Client: My target is basic phospholipase A2 6 from Bungarus fasciatus: NLYQFKNMIECAGTRTWLAYVKYGCYCGPGGTGTPLDELDRCCQTHDHCYDNAKKFGNCIPYLKTYVYTCNKPDITCTGAKGSCGRNVCDCDRAAAICFAAAPYNLANFGIDKEKHCQ

My starting nanobody is: EVQLVESGGGVVQPGGSLRLSCAASGFTFSEALLYWYRQAAGIERELIASIDQGGITDYVDSVKGRFTISRDNSENTMYLQMNSLRAEDTGLYYCTADLVEDPSGELIEFEYWGQGTLVTVSS

Predicted starting complex, target first:
């Protein structure tokens, strides 16, 4: 679920999850246009990963509670492969790792999406 | 009522230093994400520095290594130490904050902008 994803972000990296709530074109609500940088591409990939997870039954990624462990900075998803929970956990884990590795460009935080994300 | 008041601006020569202050009231300062913006004549305001609740800082490339953002939660005050100032640093400097409500995690953005504090770098 979303709370678990916030904790994964802070497990894999050093920034608060709040740094990613309105970054670029894809980090945060919605998503259109060309990703602005590597971090924005991480978010686009995560959005697409959630879209794929939703295709399998009643999978609601923000609400689905899954099983994982954090041995900082390592994240391990332990649910059954192919299940909604495992698929969402794998999406969140990949994004958290991606966020921790990507450069953070403060200029892309809080941008005007109508102007820059067409 | 939320208030954020900038001070410390002035006229300085290139290479000089200034320290800006942002005095805050009307919200839980220690829980806020804090920002400095600047605005040169005829240009949109740009975000130049941020500091989160845990003290993690970020800067735009044009000020990285020259400016230092800091916060003092006991005085409800944020600072911007500006060193090695350049002519392109001239502008109005504003502070602002985003507050997160703990149980929801929702970001509350303040839409209010003060008058700012003027920094002029001239030879």

How does it sit?

Consultant: It has no reliable pose, but serves as our first reference, the design to beat. All structures and binding changes here are computed, not measured. Numbering runs sequentially along each chain, without an antibody scheme.

Client: What does V100A+S104G+E109M, in the nanobody's CDR3, do?

Consultant: Predicted binding stays about level, so the reference stands. The pose remains too uncertain to interpret.

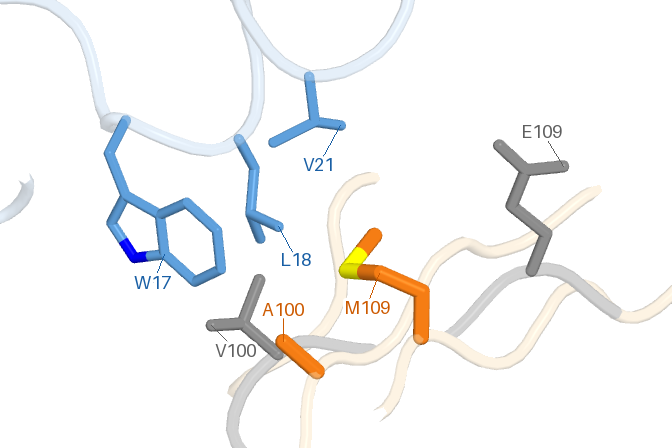
E109M and V100A by target W17, L18 and V21, with the old binder overlaid on the new pose (old side chains gray, new orange, target blue). Here and below, any dashes link polar atoms that lie close in one sampled model; some don't hold up in repeat predictions, and the text doesn't count them.

Client: And Y59V+V100W+E109D, spanning CDR2 and CDR3?

Consultant: That is predicted to weaken binding. Without a trustworthy pose, I cannot say why.

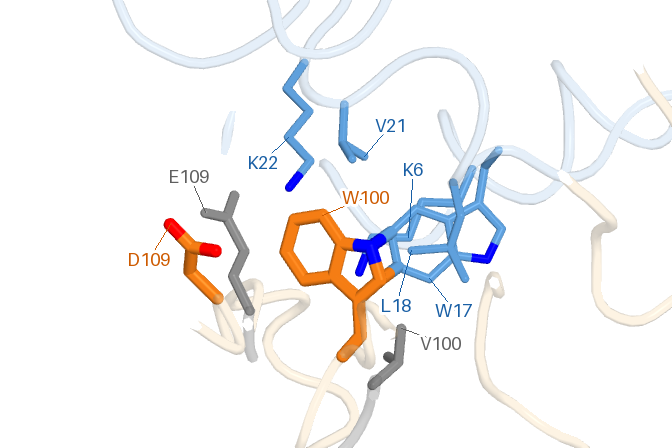
V100W and E109D with target K6, W17, L18, V21 and K22.

Client: What about Y35G+D58M+G105Y, one mutation per CDR?

Consultant: Predicted binding weakens, again with no dependable contacts to explain it.

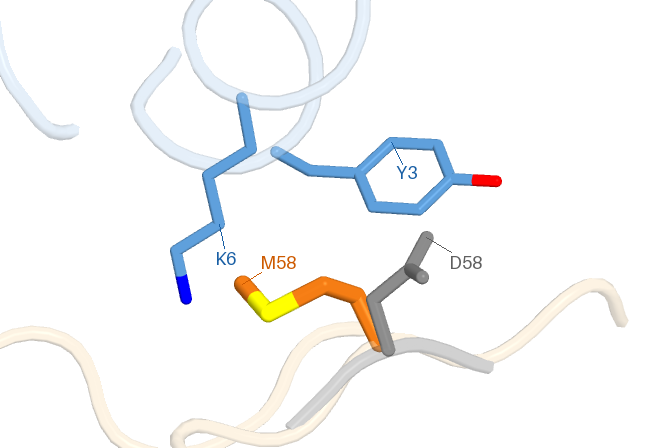
D58M near target Y3 and K6, old binder overlaid.

Client: Next is Y35M+D98Q, in CDR1 and CDR3.

Consultant: Neither original residue has known partners. The pair is predicted to strengthen binding and becomes the reference. A pose emerges, with M35 against target F109 and Q98 grazing target L18, V21, K22 and F109. Flexible methionine and an uncharged residue may suit this largely nonpolar patch, though their effects cannot be separated.

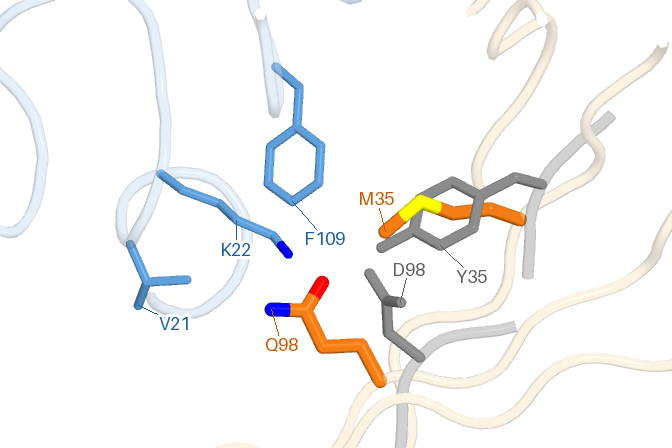
D98Q and Y35M with target V21, K22 and F109.

Client: From there, Q98L+V100A+E106R in CDR3?

Consultant: Q98 has those light contacts, V100 rests on target W17 and L18, and E106 has no stable partner. This round is predicted to strengthen binding greatly, and all three carry forward.

L98 meets target L18, A100 keeps target W17, and R106 stays free. Binder L33, L107 and E109 gain contacts with target T16, K6 and V21, respectively. Perhaps a greasier 98 and smaller 100 let the loop settle closer.

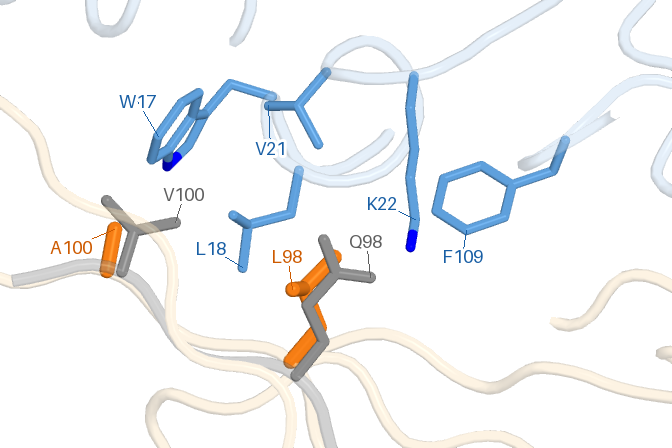
Q98L and V100A with target W17, L18, V21, K22 and F109.

Client: How about D58M+Y59L+L99F?

Consultant: In CDR2, D58 forms a salt bridge with target R15 and lies against target Y104 and L106. Binder Y59 and L99 only brush target L106 and L18, respectively. The combination is predicted to weaken binding.

M58 keeps the packing but loses the bridge. Binder L33 and S50 lose contacts, and D52 loses its hydrogen bond to the target T16 backbone. The charge pair plausibly anchors CDR2.

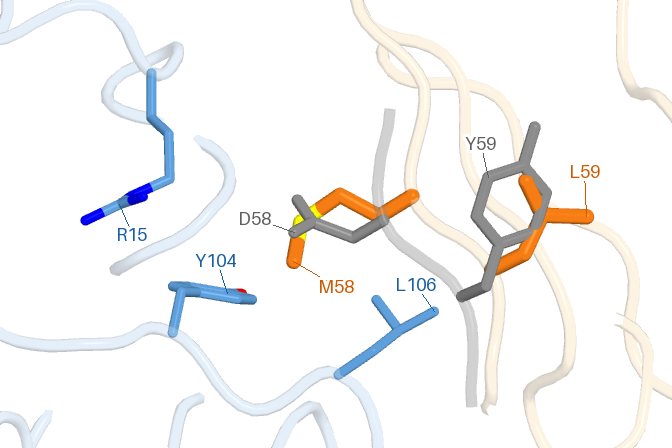
D58M and Y59L with target R15, Y104 and L106.

Client: And L98F+L107M?

Consultant: L98 touches target L18, while L107 covers target L2, Y3, K6 and W17. Predicted binding is essentially unchanged, so both leucines stay.

F98 adds target V21, K22 and F109, while M107 trades target Y3 and K6 for V21. Neighbouring contacts shift too, so gains and losses may cancel.

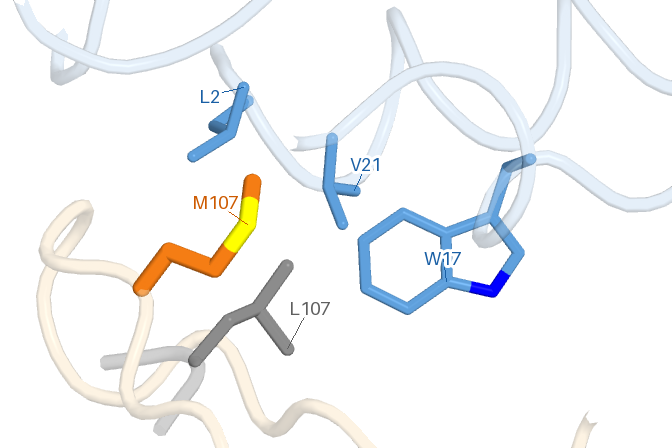
L107M with target L2, W17 and V21, old binder overlaid.

Client: What happens with I56N+L99E?

Consultant: I56, in CDR2, skims target T14 and R15, and L99 skims target L18. The mutations are predicted to weaken binding.

N56 hydrogen-bonds to the target T14 backbone, but E99 finds no lasting partner, and binder L33, L98 and L107 each lose a contact. The new bond may not repay that lost packing.

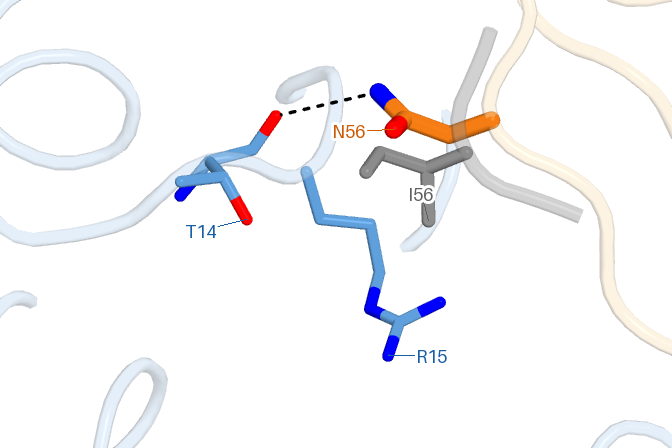
I56N beside target T14 and R15.

Client: Then M35Y+E109L?

Consultant: M35 sits on target F109, and binder E109 on target V21. Binding is predicted to weaken.

Both replacements keep those partners. Binder I56 and D102 gain contacts, while L107 loses target K6. Tyrosine may fit less comfortably than methionine, but the contacts offer no clear explanation.

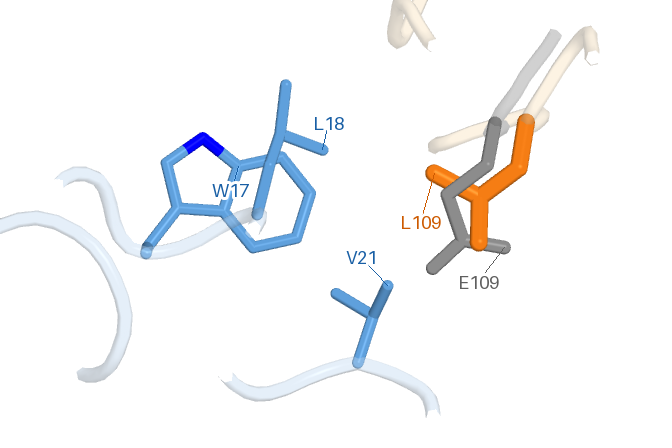
E109L with target W17, L18 and V21.

Client: What of G54N+L99E+D102I?

Consultant: G54, in CDR2, has no regular partner, while L99 and D102 graze target L18 and Y3, respectively. This set is predicted to strengthen binding and becomes the reference.

I102 nestles against target L2, Y3, K6 and W17, a helical surface that probably prefers a hydrophobic side chain to aspartate. N54 hydrogen-bonds to the target T14 backbone, and binder E109 gains a salt bridge with target K22, although some packing elsewhere is lost. E99 hardly touches the target and also appeared in a losing round, so it seems an unlikely driver.

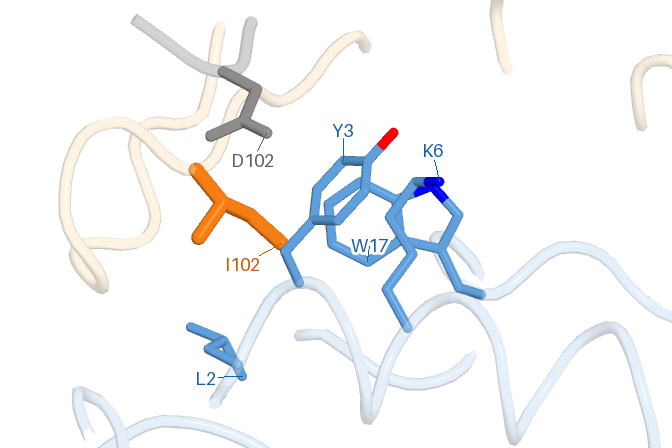
D102I among target L2, Y3, K6 and W17.

Client: And Q53S+I102L?

Consultant: Q53, in CDR2, hydrogen-bonds to target T16, and I102 occupies that helical patch. Binding is predicted to strengthen slightly, so both mutations are kept.

L102 has the same partners, while S53 gives up the bond and only brushes target T16. Leucine's shape may fit better, but the contacts do not explain the gain.

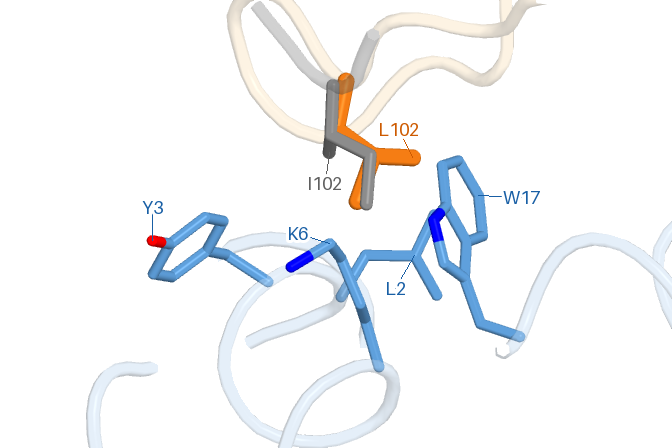
I102L among target L2, Y3, K6 and W17.

Client: How does M35G+I56W fare?

Consultant: M35 contacts target F109, and I56 now lies against target T14 and R15. Predicted binding hardly moves, and the reference holds.

W56 keeps the same partners, G35 loses contact, and N54 loses its hydrogen bond. Framework E44 also approaches the like-charged target D112. Tryptophan's broader surface might offset these costs.

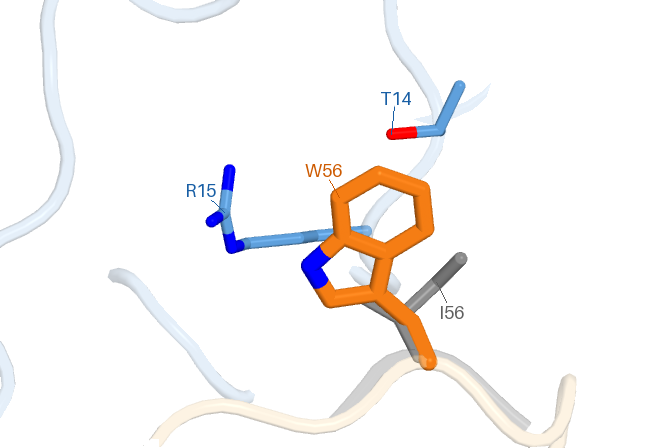
I56W beside target T14 and R15.

Client: What about M35Y+L98F?

Consultant: M35 rests on target F109, and L98 now on target K22. Together the mutations are predicted to weaken binding.

Both rings touch target F109, and F98 also reaches target L18, V21 and K22, but binder E109 loses its salt bridge. Crowding is plausible. Suspicion falls more on tyrosine, since both rounds restoring it fare worse, while F98 earlier appeared in a neutral round.

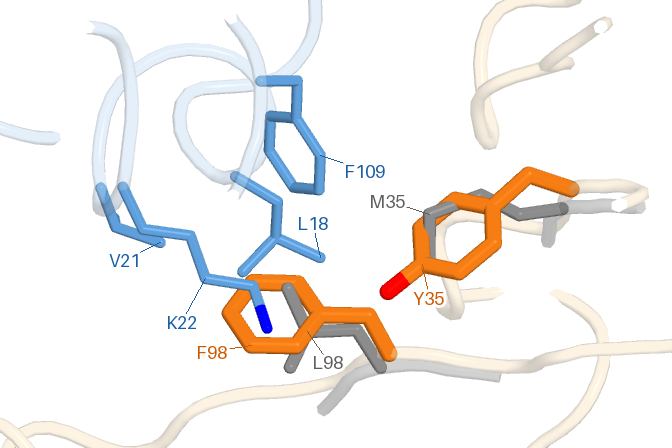
L98F and M35Y with target L18, V21, K22 and F109.

Client: And L33I+Y59F?

Consultant: L33, in CDR1, spans target L18 and F109, while Y59 grazes target L106. No appreciable binding change is predicted, and neither mutation is kept.

I33 retains only target L18, and F59 stays peripheral. These conservative swaps appear tolerated.

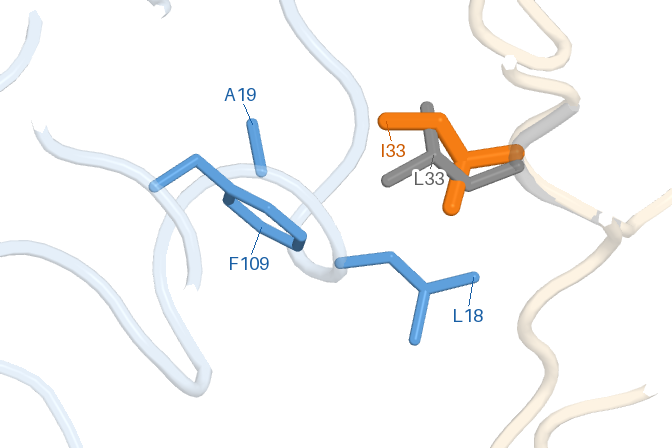
L33I with target L18, A19 and F109.

Client: What does I56S+L102W do?

Consultant: I56 lies on target T14 and R15, and L102 on target L2, Y3, K6 and W17. The pair is predicted to weaken binding.

S56 hydrogen-bonds to the target T14 backbone and still touches R15. W102 keeps leucine's partners, but binder E111 loses a salt bridge with target K22. The bulky ring may displace CDR3, or the smaller serine may pack less well.

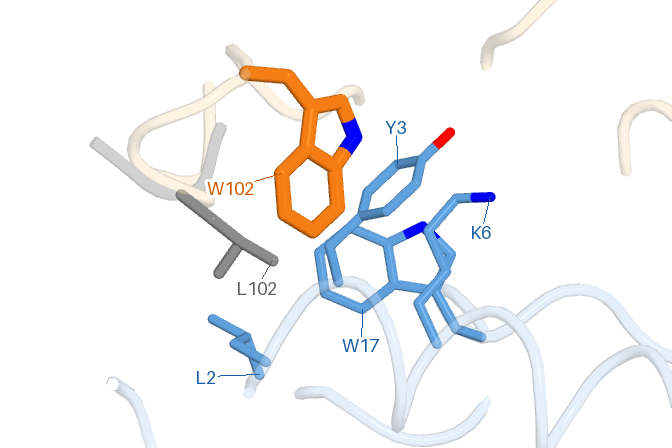
L102W among target L2, Y3, K6 and W17, old binder overlaid.

Client: And S104G+L107M+E109L?

Consultant: S104 brushes target L63, L107 contacts target W17 and V21, and E109 pairs with target K22. Predicted binding is about the same, leaving the reference in place.

G104 stays marginal, M107 adds target P29, and L109 lies against target V21 and K22. Nonpolar contact may compensate for the lost bridge.

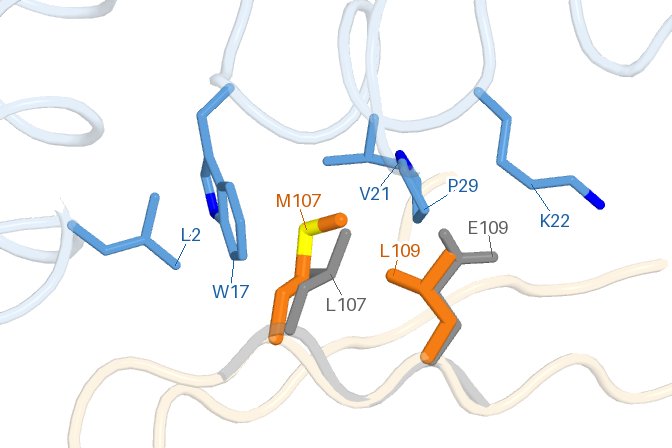
L107M and E109L with target L2, W17, V21, K22 and P29.

Client: Which design comes out best?

Consultant: The reference from the Q53S+I102L round, carrying Y35M+Q53S+G54N+D98L+L99E+V100A+D102L+E106R relative to the start. It has a confidently modelled interface and is predicted to bind far more strongly.

Its sequence is: EVQLVESGGGVVQPGGSLRLSCAASGFTFSEALLMWYRQAAGIERELIASIDSNGITDYVDSVKGRFTISRDNSENTMYLQMNSLRAEDTGLYYCTALEAELPSGRLIEFEYWGQGTLVTVSS

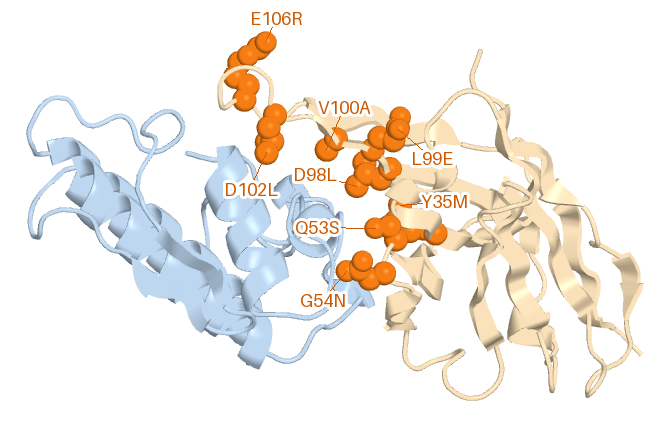
The final complex, target pale blue and binder pale orange, with side chains that differ from the start as orange spheres.

Client: So what does this target want?

Consultant: The predictions favor moderately sized hydrophobic side chains on its nonpolar surface. Binder L102 covers target L2, Y3, K6 and W17, with small A100 and L107 also meeting W17. Binder L33 and M35 cover target F109, and L98 lies along target K22. Framework L47 and V60 rest on target L106.

Around that core, they favor complementary polar groups: binder D58 opposite target R15, E109 and E111 opposite target K22, and E44 opposite target K115. Binder D52 and N54 hydrogen-bond to the target backbone at T16 and T14, though the N54 and E109 interactions appear replaceable.

They disfavor combinations that put tyrosine at binder 35, tryptophan at 102 or small polar residues at 56, or that remove the acid at 58. Because the mutations come in groups, each single-position preference remains an inference.